# Substitutions in a minibinder against an HxlR family regulator

The target is an HxlR family transcriptional regulator from Bacillales.

Target sequence: MASSNYIPKNPDTIDCNIEKTLDVIGGKWAFLVLRELFCGTRRFGELQRLIPAVSPRALTSTLRHMEEKGVLERKVYPTVPVTVEYTLTPKGEDLHQIIKEMKLWAARWT

Starting binder: SEEEERNLALAREAAAALRRYFQATERGEPDSEAERQLSTFFRLWRRLKASGSPAFEVLRALAINVIADALGIN

This is the structural model for those sequences.
């Protein structure tokens, strides 16, 4: 019987996606930043208010790391004062969908 | 069997460690606590995956749900 076309063809692909997801969000603050960016573009100060426990230095380090991994991008606008925004890249947005699909798969087949 | 029950307990322990990792991080607990929980998760993840135990399928499903919950994904 043919299963859903959305079932991964190789169980190692599911495991790899879990491991890669944890690599992206395994930094202390990364999953909280990602959670907020799933809700839309944020400025640095907004992220600080939404994640009150994070220090400015830790948030800066986390954002730099996530940018290096290609899941978010930093946008600078020539306002006075300068506006800096963080938004998900297509890679970061795809991560949301991948996790959602894995959750649906787990609910159906476990 | 006793081995199956033990492996299932390890799977639940691993998922609990991953959940505690996200909780510790969200609460602003020391980095060493968060690192210990994530290390425990990966140690048990690798152990159960290598074992070929059916319990790993349970861990896979639990881990997905823990990650989704942490990220606010329904």
């Amino acid at each position: 019987m043919a299963s859903s076309n959305y079932i991964p063809k190789n169980p190692d692909t599911i495991d790899c996606n879990i491991e890669k997801t944890l690599d992206v969000i395994g930094g202390k603050w990364a999953f909280l930043v990602l959670r907020e960016l799933f809700c839309g573009t944020r400025r640095f100060g907004e992220l600080q208010r939404l994640i009150p426990a994070v220090s400015p230095r830790a948030l800066t380090s986390t954002l730099r790391h996530m940018e290096e991994k290609g899941v978010l991008e930093r946008k600078v606008y020539p306002t006075v004062p300068v506006t800096v925004e963080y938004t998900l890249t297509p890679k970061g947005e795809d991560l949301h969908q991948i996790i959602k699909e894995m959750k649906l798969w787990a609910a159906r087949w476990t | 069997s006793e081995e199956e029950e033990r492996n299932l307990a390890l799977a639940r322990e691993a998922a609990a460690a991953l959940r505690r990792y996200f909780q510790a991080t969200e609460r602003g607990e020391p980095d060493s606590e968060a690192e210990r929980q994530l290390s425990t998760f990966f140690r048990l993840w690798r152990r159960l995956k290598a074992s070929g135990s059916p319990a790993f399928e349970v861990l896979r499903a639990l881990a997905i749900n823990v990650i989704a919950d942490a990220l606010g994904i329904n």

All structures and changes in binding described here come from computation, not from measurement.

## Helices 2 and 3 and the C-terminal loop

Trial 1. What does I64V do in the binder's third helix?

Result: The ranking stays about level, and the starting design remains the current lead. Valine is one carbon smaller than isoleucine but still meets target I18, M102 and K103, so that carbon seems dispensable.

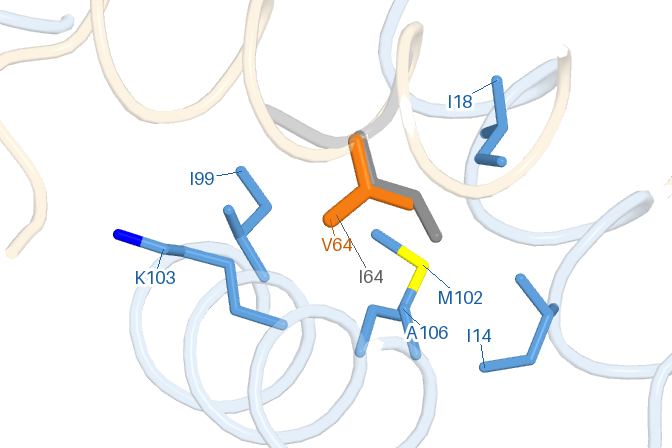
I64V is shown with target I18, M102 and K103, with the old side chain in gray, the new one in orange and target residues in blue. Only one of the repeated predictions is pictured each time, with dashes for its possible hydrogen bonds; a bond that most other predictions lack is treated as absent in the text.

Trial 2. How does the binder fare with D31W + R60H, in helices 2 and 3?

Result: It ranks far lower, and both substitutions are dropped. In the current lead, D31 forms a salt bridge with target K28, while R60 forms one with target D15 and rests against I14 and W105. Losing both charge pairs may be the cause, but the variant cannot be placed reliably on the target, and neither substitution can be blamed individually.

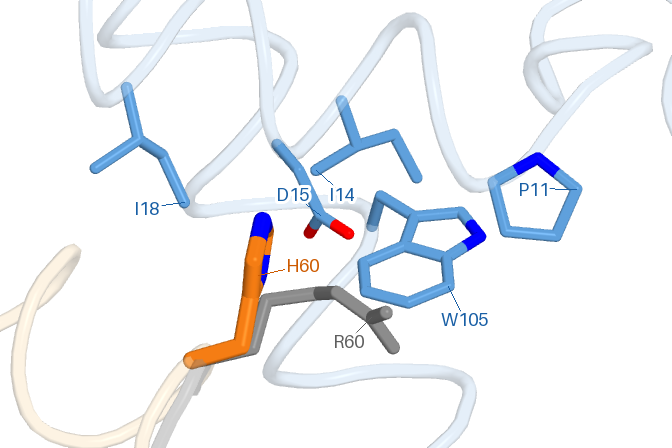
R60H is shown near target I14, D15 and W105, with the variant laid onto the earlier design's pose.

Trial 3. What about R60K on its own?

Result: This substitution is predicted to stabilize the complex and enters the current lead. Lysine keeps the positive charge and lies against target I14, D15 and I18, though without arginine's salt bridge or W105 contact. Binder I64 now reaches target W105 and A106, while binder Y21 and K49 stop packing against target G26 and D15, respectively. The gain may reflect a better seating of helix 3.

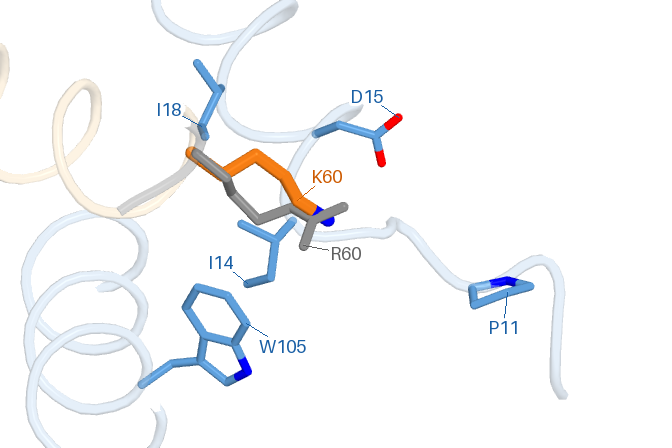
R60K appears beside target I14, D15, I18 and W105.

Trial 4. Does G72S, in the binder's C-terminal loop, make a difference?

Result: The design ranks about the same, so glycine stays. Serine rests against target R35, which glycine only grazes, but the fuller contact brings no evident benefit.

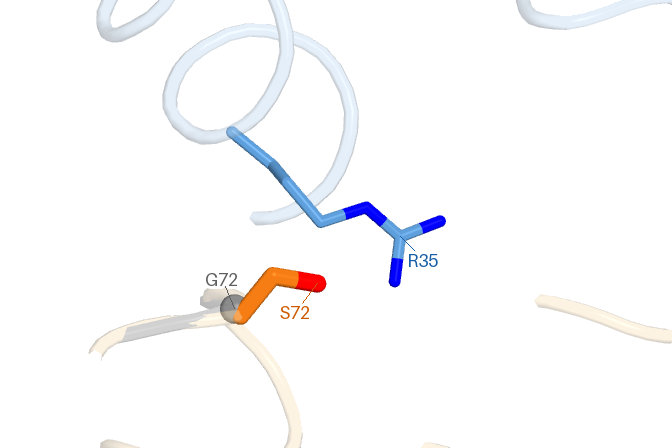
G72S is shown next to target R35.

Trial 5. What happens with I73W in the same loop?

Result: It is predicted to destabilize the complex greatly and is discarded. Binder I73 nestles among target F38, H96, I99 and K100, with a hydrogen bond from its backbone to K103. Tryptophan loses the K100 contact and that bond, and binder A61 parts from target T110. The large ring probably fits this site poorly.

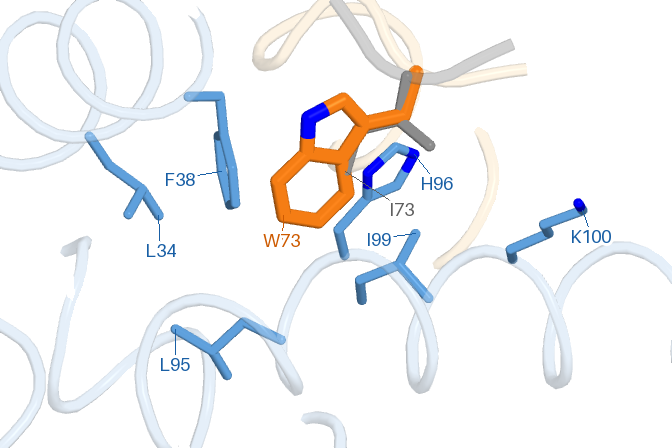
I73W is drawn among target F38, H96, I99 and K100.

Trial 6. How does A70L, near the end of helix 3, compare?

Result: The variant ranks lower, and alanine is retained. Binder A70 sits against target F31 and hydrogen-bonds through its backbone to R35, whereas leucine only brushes both. Binder T25 and A61 gain contacts with target W29 and A106, but binder F22 loses target I25. A small side chain seems to let this helix end approach closely.

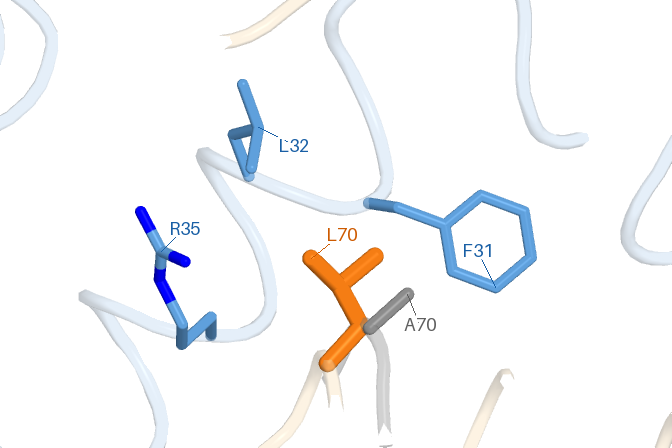
A70L is shown with target F31, L32 and R35.

Trial 7. What does I73Y do in the loop?

Result: Tyrosine is predicted to destabilize the complex and is not adopted. It keeps isoleucine's packing partners and hydrogen-bonds to target H96, while binder Y21 and L71 gain packing with target G26 and I99. Like tryptophan, however, it loses the backbone bond to target K103, although it still touches that residue. Both aromatic rings may push the loop out of its preferred position.

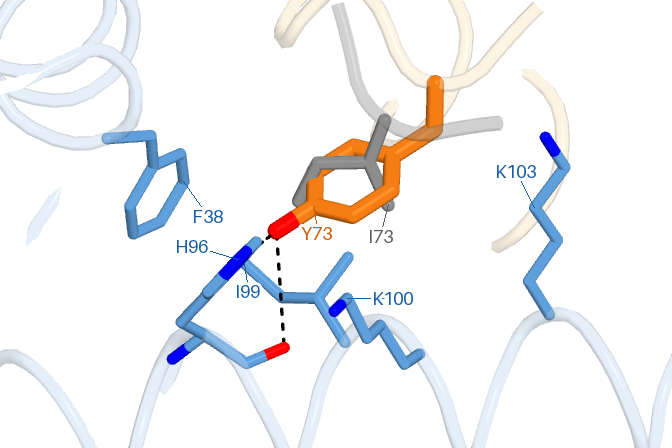
I73Y appears among target F38, H96, I99, K100 and K103.

## The helices around target L22 and G26

Trial 8. What is the effect of L38M in binder helix 2?

Result: Predicted stability is essentially unchanged, and the current lead stands. Leucine only skims target G26, and methionine only skims target L22. Binder Y21 regains its packing against G26, but neither side chain at position 38 engages the target much.

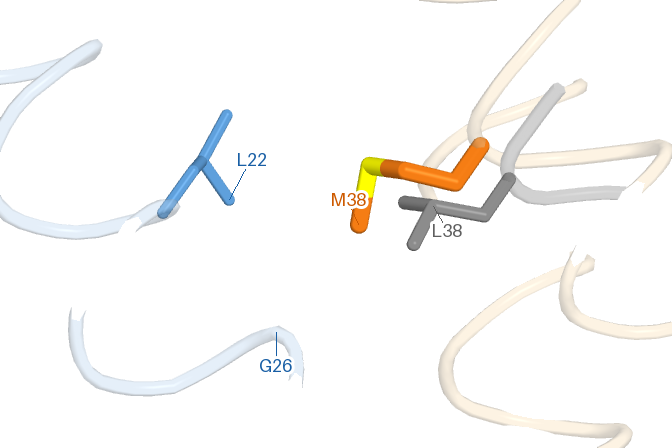
L38M is shown near target L22 and G26.

Trial 9. And L38W at the same position?

Result: This design ranks higher and becomes the current lead. Tryptophan packs against both target L22 and G26, and binder A61 picks up target A106. Glycine has no side chain and leaves its backbone exposed, so a broad ring can plausibly cover a surface that leucine and methionine hardly reach.

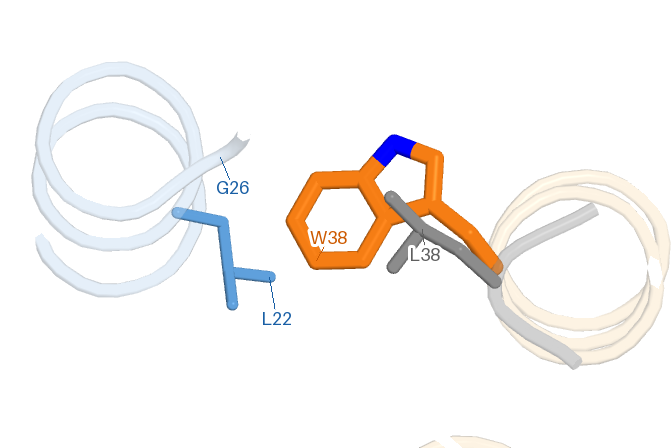
L38W is drawn with target L22 and G26.

Trial 10. What comes of Y21K + I64V, in helices 1 and 3?

Result: Together they are predicted to stabilize the complex, and both are carried forward. Binder Y21 hydrogen-bonds to the backbone of target G27; lysine instead bonds to the backbone of G26 and lies against it, a suitable role for a flexible hydrogen-bond donor. V64 keeps target I18, M102, K103 and A106 but gives up W105, which binder A61 now touches. Binder T25 and E26 also gain target W29 and F31, respectively. I64V alone is neutral in an earlier design, which hints at a role for lysine, but Y21K is never tested alone and the credit belongs to the pair.

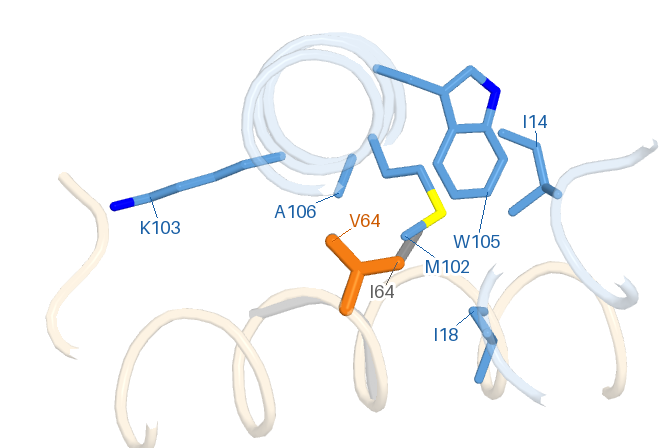
The I64V substitution of this pair is shown with target I18, M102, K103, W105 and A106.

## Helix 1 and the C-terminus

Trial 11. How does E26Q in helix 1 affect the design?

Result: It ranks roughly level with the current lead, which keeps glutamate. Binder E26 touches target F31 and L32 and forms a salt bridge with R35. Glutamine retains only F31, and the backbone bond from binder A70 to target R35 also disappears. The contacts do not explain why these losses cost so little.

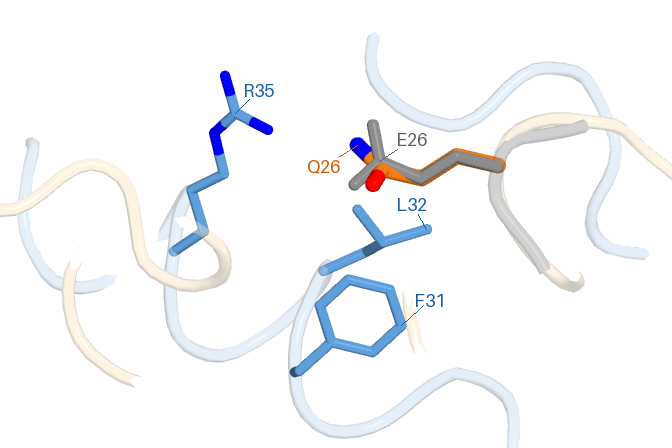
E26Q appears beside target F31, L32 and R35.

Trial 12. What follows from F22V, one turn earlier in that helix?

Result: The ranking falls, so phenylalanine stays. Its ring spans target I25 and F31, while valine reaches only F31. Among other shifts, binder T25 loses target K28, binder E26 loses target F31, and binder K21 moves its hydrogen bonding from the target backbone at G26 to I25 and G27. Valine is probably too short to bridge this hydrophobic patch.

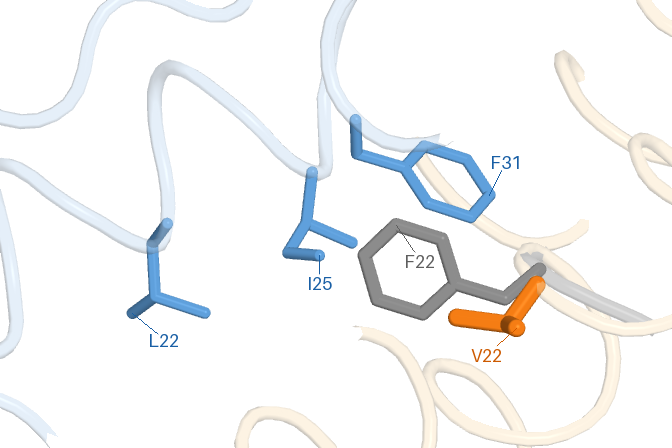
F22V is shown with target L22, I25 and F31.

Trial 13. Does N74Q, at the binder's C-terminus, matter?

Result: There is no appreciable change in rank, and the substitution is left out. Asparagine makes only glancing contact with target K103, whereas Q74 bonds to it through its backbone. A bond at a potentially mobile chain end may be worth little.

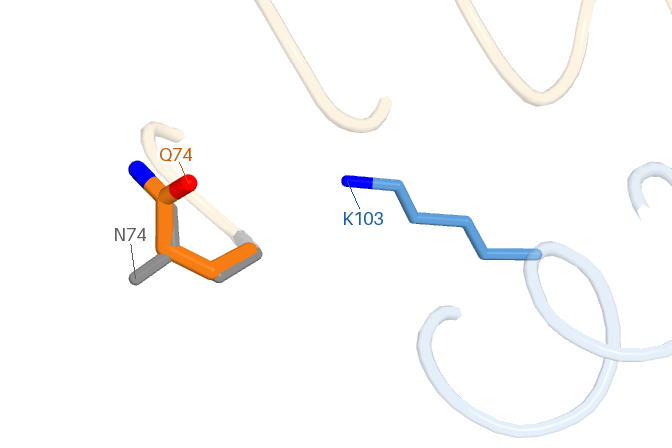
N74Q is drawn next to target K103.

## The aromatic side chains of helices 1 and 2

Trial 14. What does W45F do in helix 2?

Result: The complex is predicted to be destabilized, and tryptophan is kept. Binder W45 lies against target D15, I18 and E19 and hydrogen-bonds to E19. Phenylalanine trades D15 for target L22 and has no ring NH to donate that bond, a likely reason for the drop. Binder L18 and F42 also lose contact with target L22.

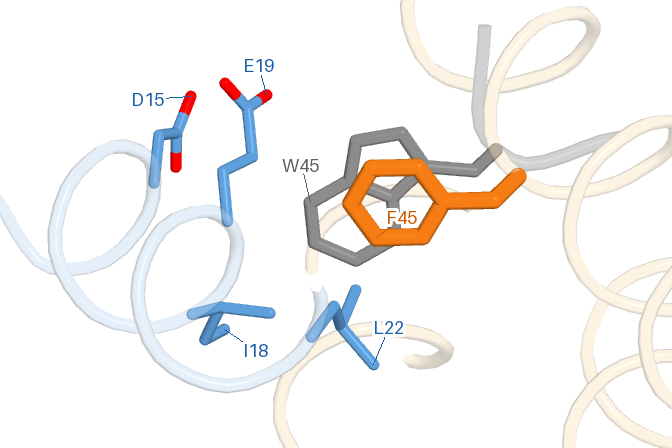
W45F is shown among target D15, I18, E19 and L22.

Trial 15. How does W38F + W45F, both in helix 2, turn out?

Result: The pair ranks lower than the current lead and is set aside. Both phenylalanines keep the packing partners of the tryptophans they replace, but the hydrogen bond to target E19 is again missing. Binder P30 gains target K28 and W29 as binder T25 loses K28. The lost bond fits both trials containing W45F, while the effect of W38F itself remains unknown.

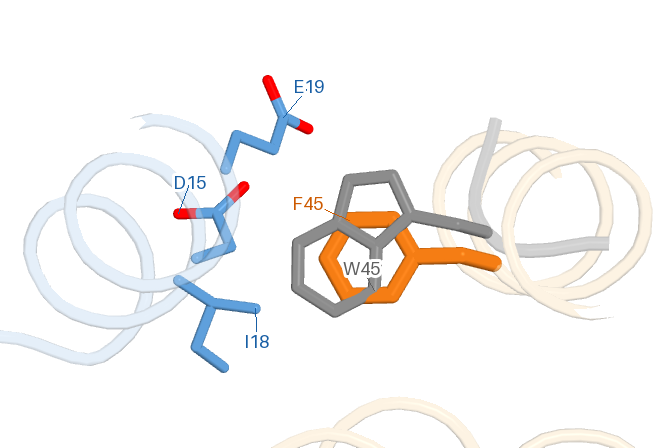
The W45F substitution of this pair appears with target D15, I18 and E19.

Trial 16. What happens with F22L in helix 1?

Result: The design ranks far lower, leaving the current lead in place. Like valine, leucine holds target F31 but loses I25. Binder L71 also loses target I25 while gaining R35, and binder E26 and K60 lose target F31 and I14, respectively. Leaving I25 still less covered may be why leucine fares worse than valine.

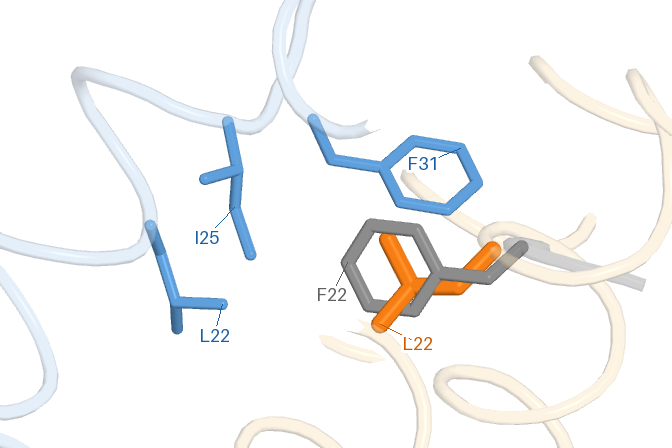
F22L is drawn with target L22, I25 and F31.

## The interface as a whole

The best design overall comes from trial 10. It carries Y21K + L38W + R60K + I64V, ranks far higher than the start and has a confidently predicted interface.

Final binder: SEEEERNLALAREAAAALRRKFQATERGEPDSEAERQWSTFFRLWRRLKASGSPAFEVLKALAVNVIADALGIN

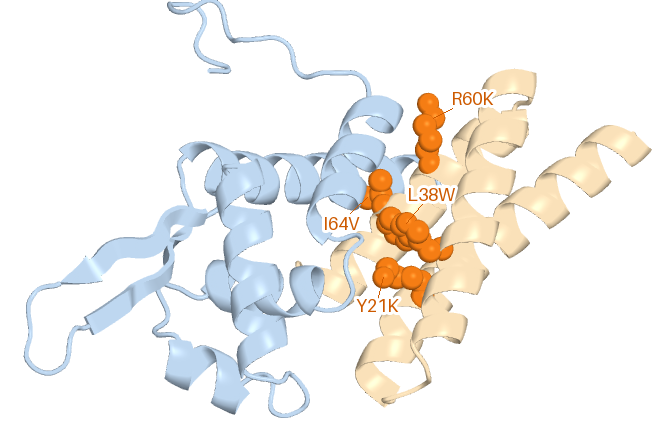
The whole final complex is shown with the target in pale blue, the binder in pale orange and the side chains that differ from the start as orange spheres.

What does this target want from a binder?

The predictions favor a hydrophobic center with polar contacts around it. On the binder, that means phenylalanine at 22 to span target I25 and F31, a broad ring such as tryptophan at 38 over target L22 and G26, and tryptophan at 45 to bond with target E19. Lysine is favored at 60, as is lysine at 21 together with valine at 64. Binder L18, F41, F42, I67 and L71 add hydrophobic packing, and D31 and K49 add salt bridges, though none of these is tested alone.

Alanine at 70 and isoleucine at 73 appear to preserve the binder's backbone bonds to target R35 and K103, while positions 26, 72 and 74 tolerate the modest substitutions tried. The predictions argue against leucine at 70, large aromatic rings at 73, smaller aliphatic side chains at 22, loss of the hydrogen-bond donor at 45, and the combination D31W + R60H.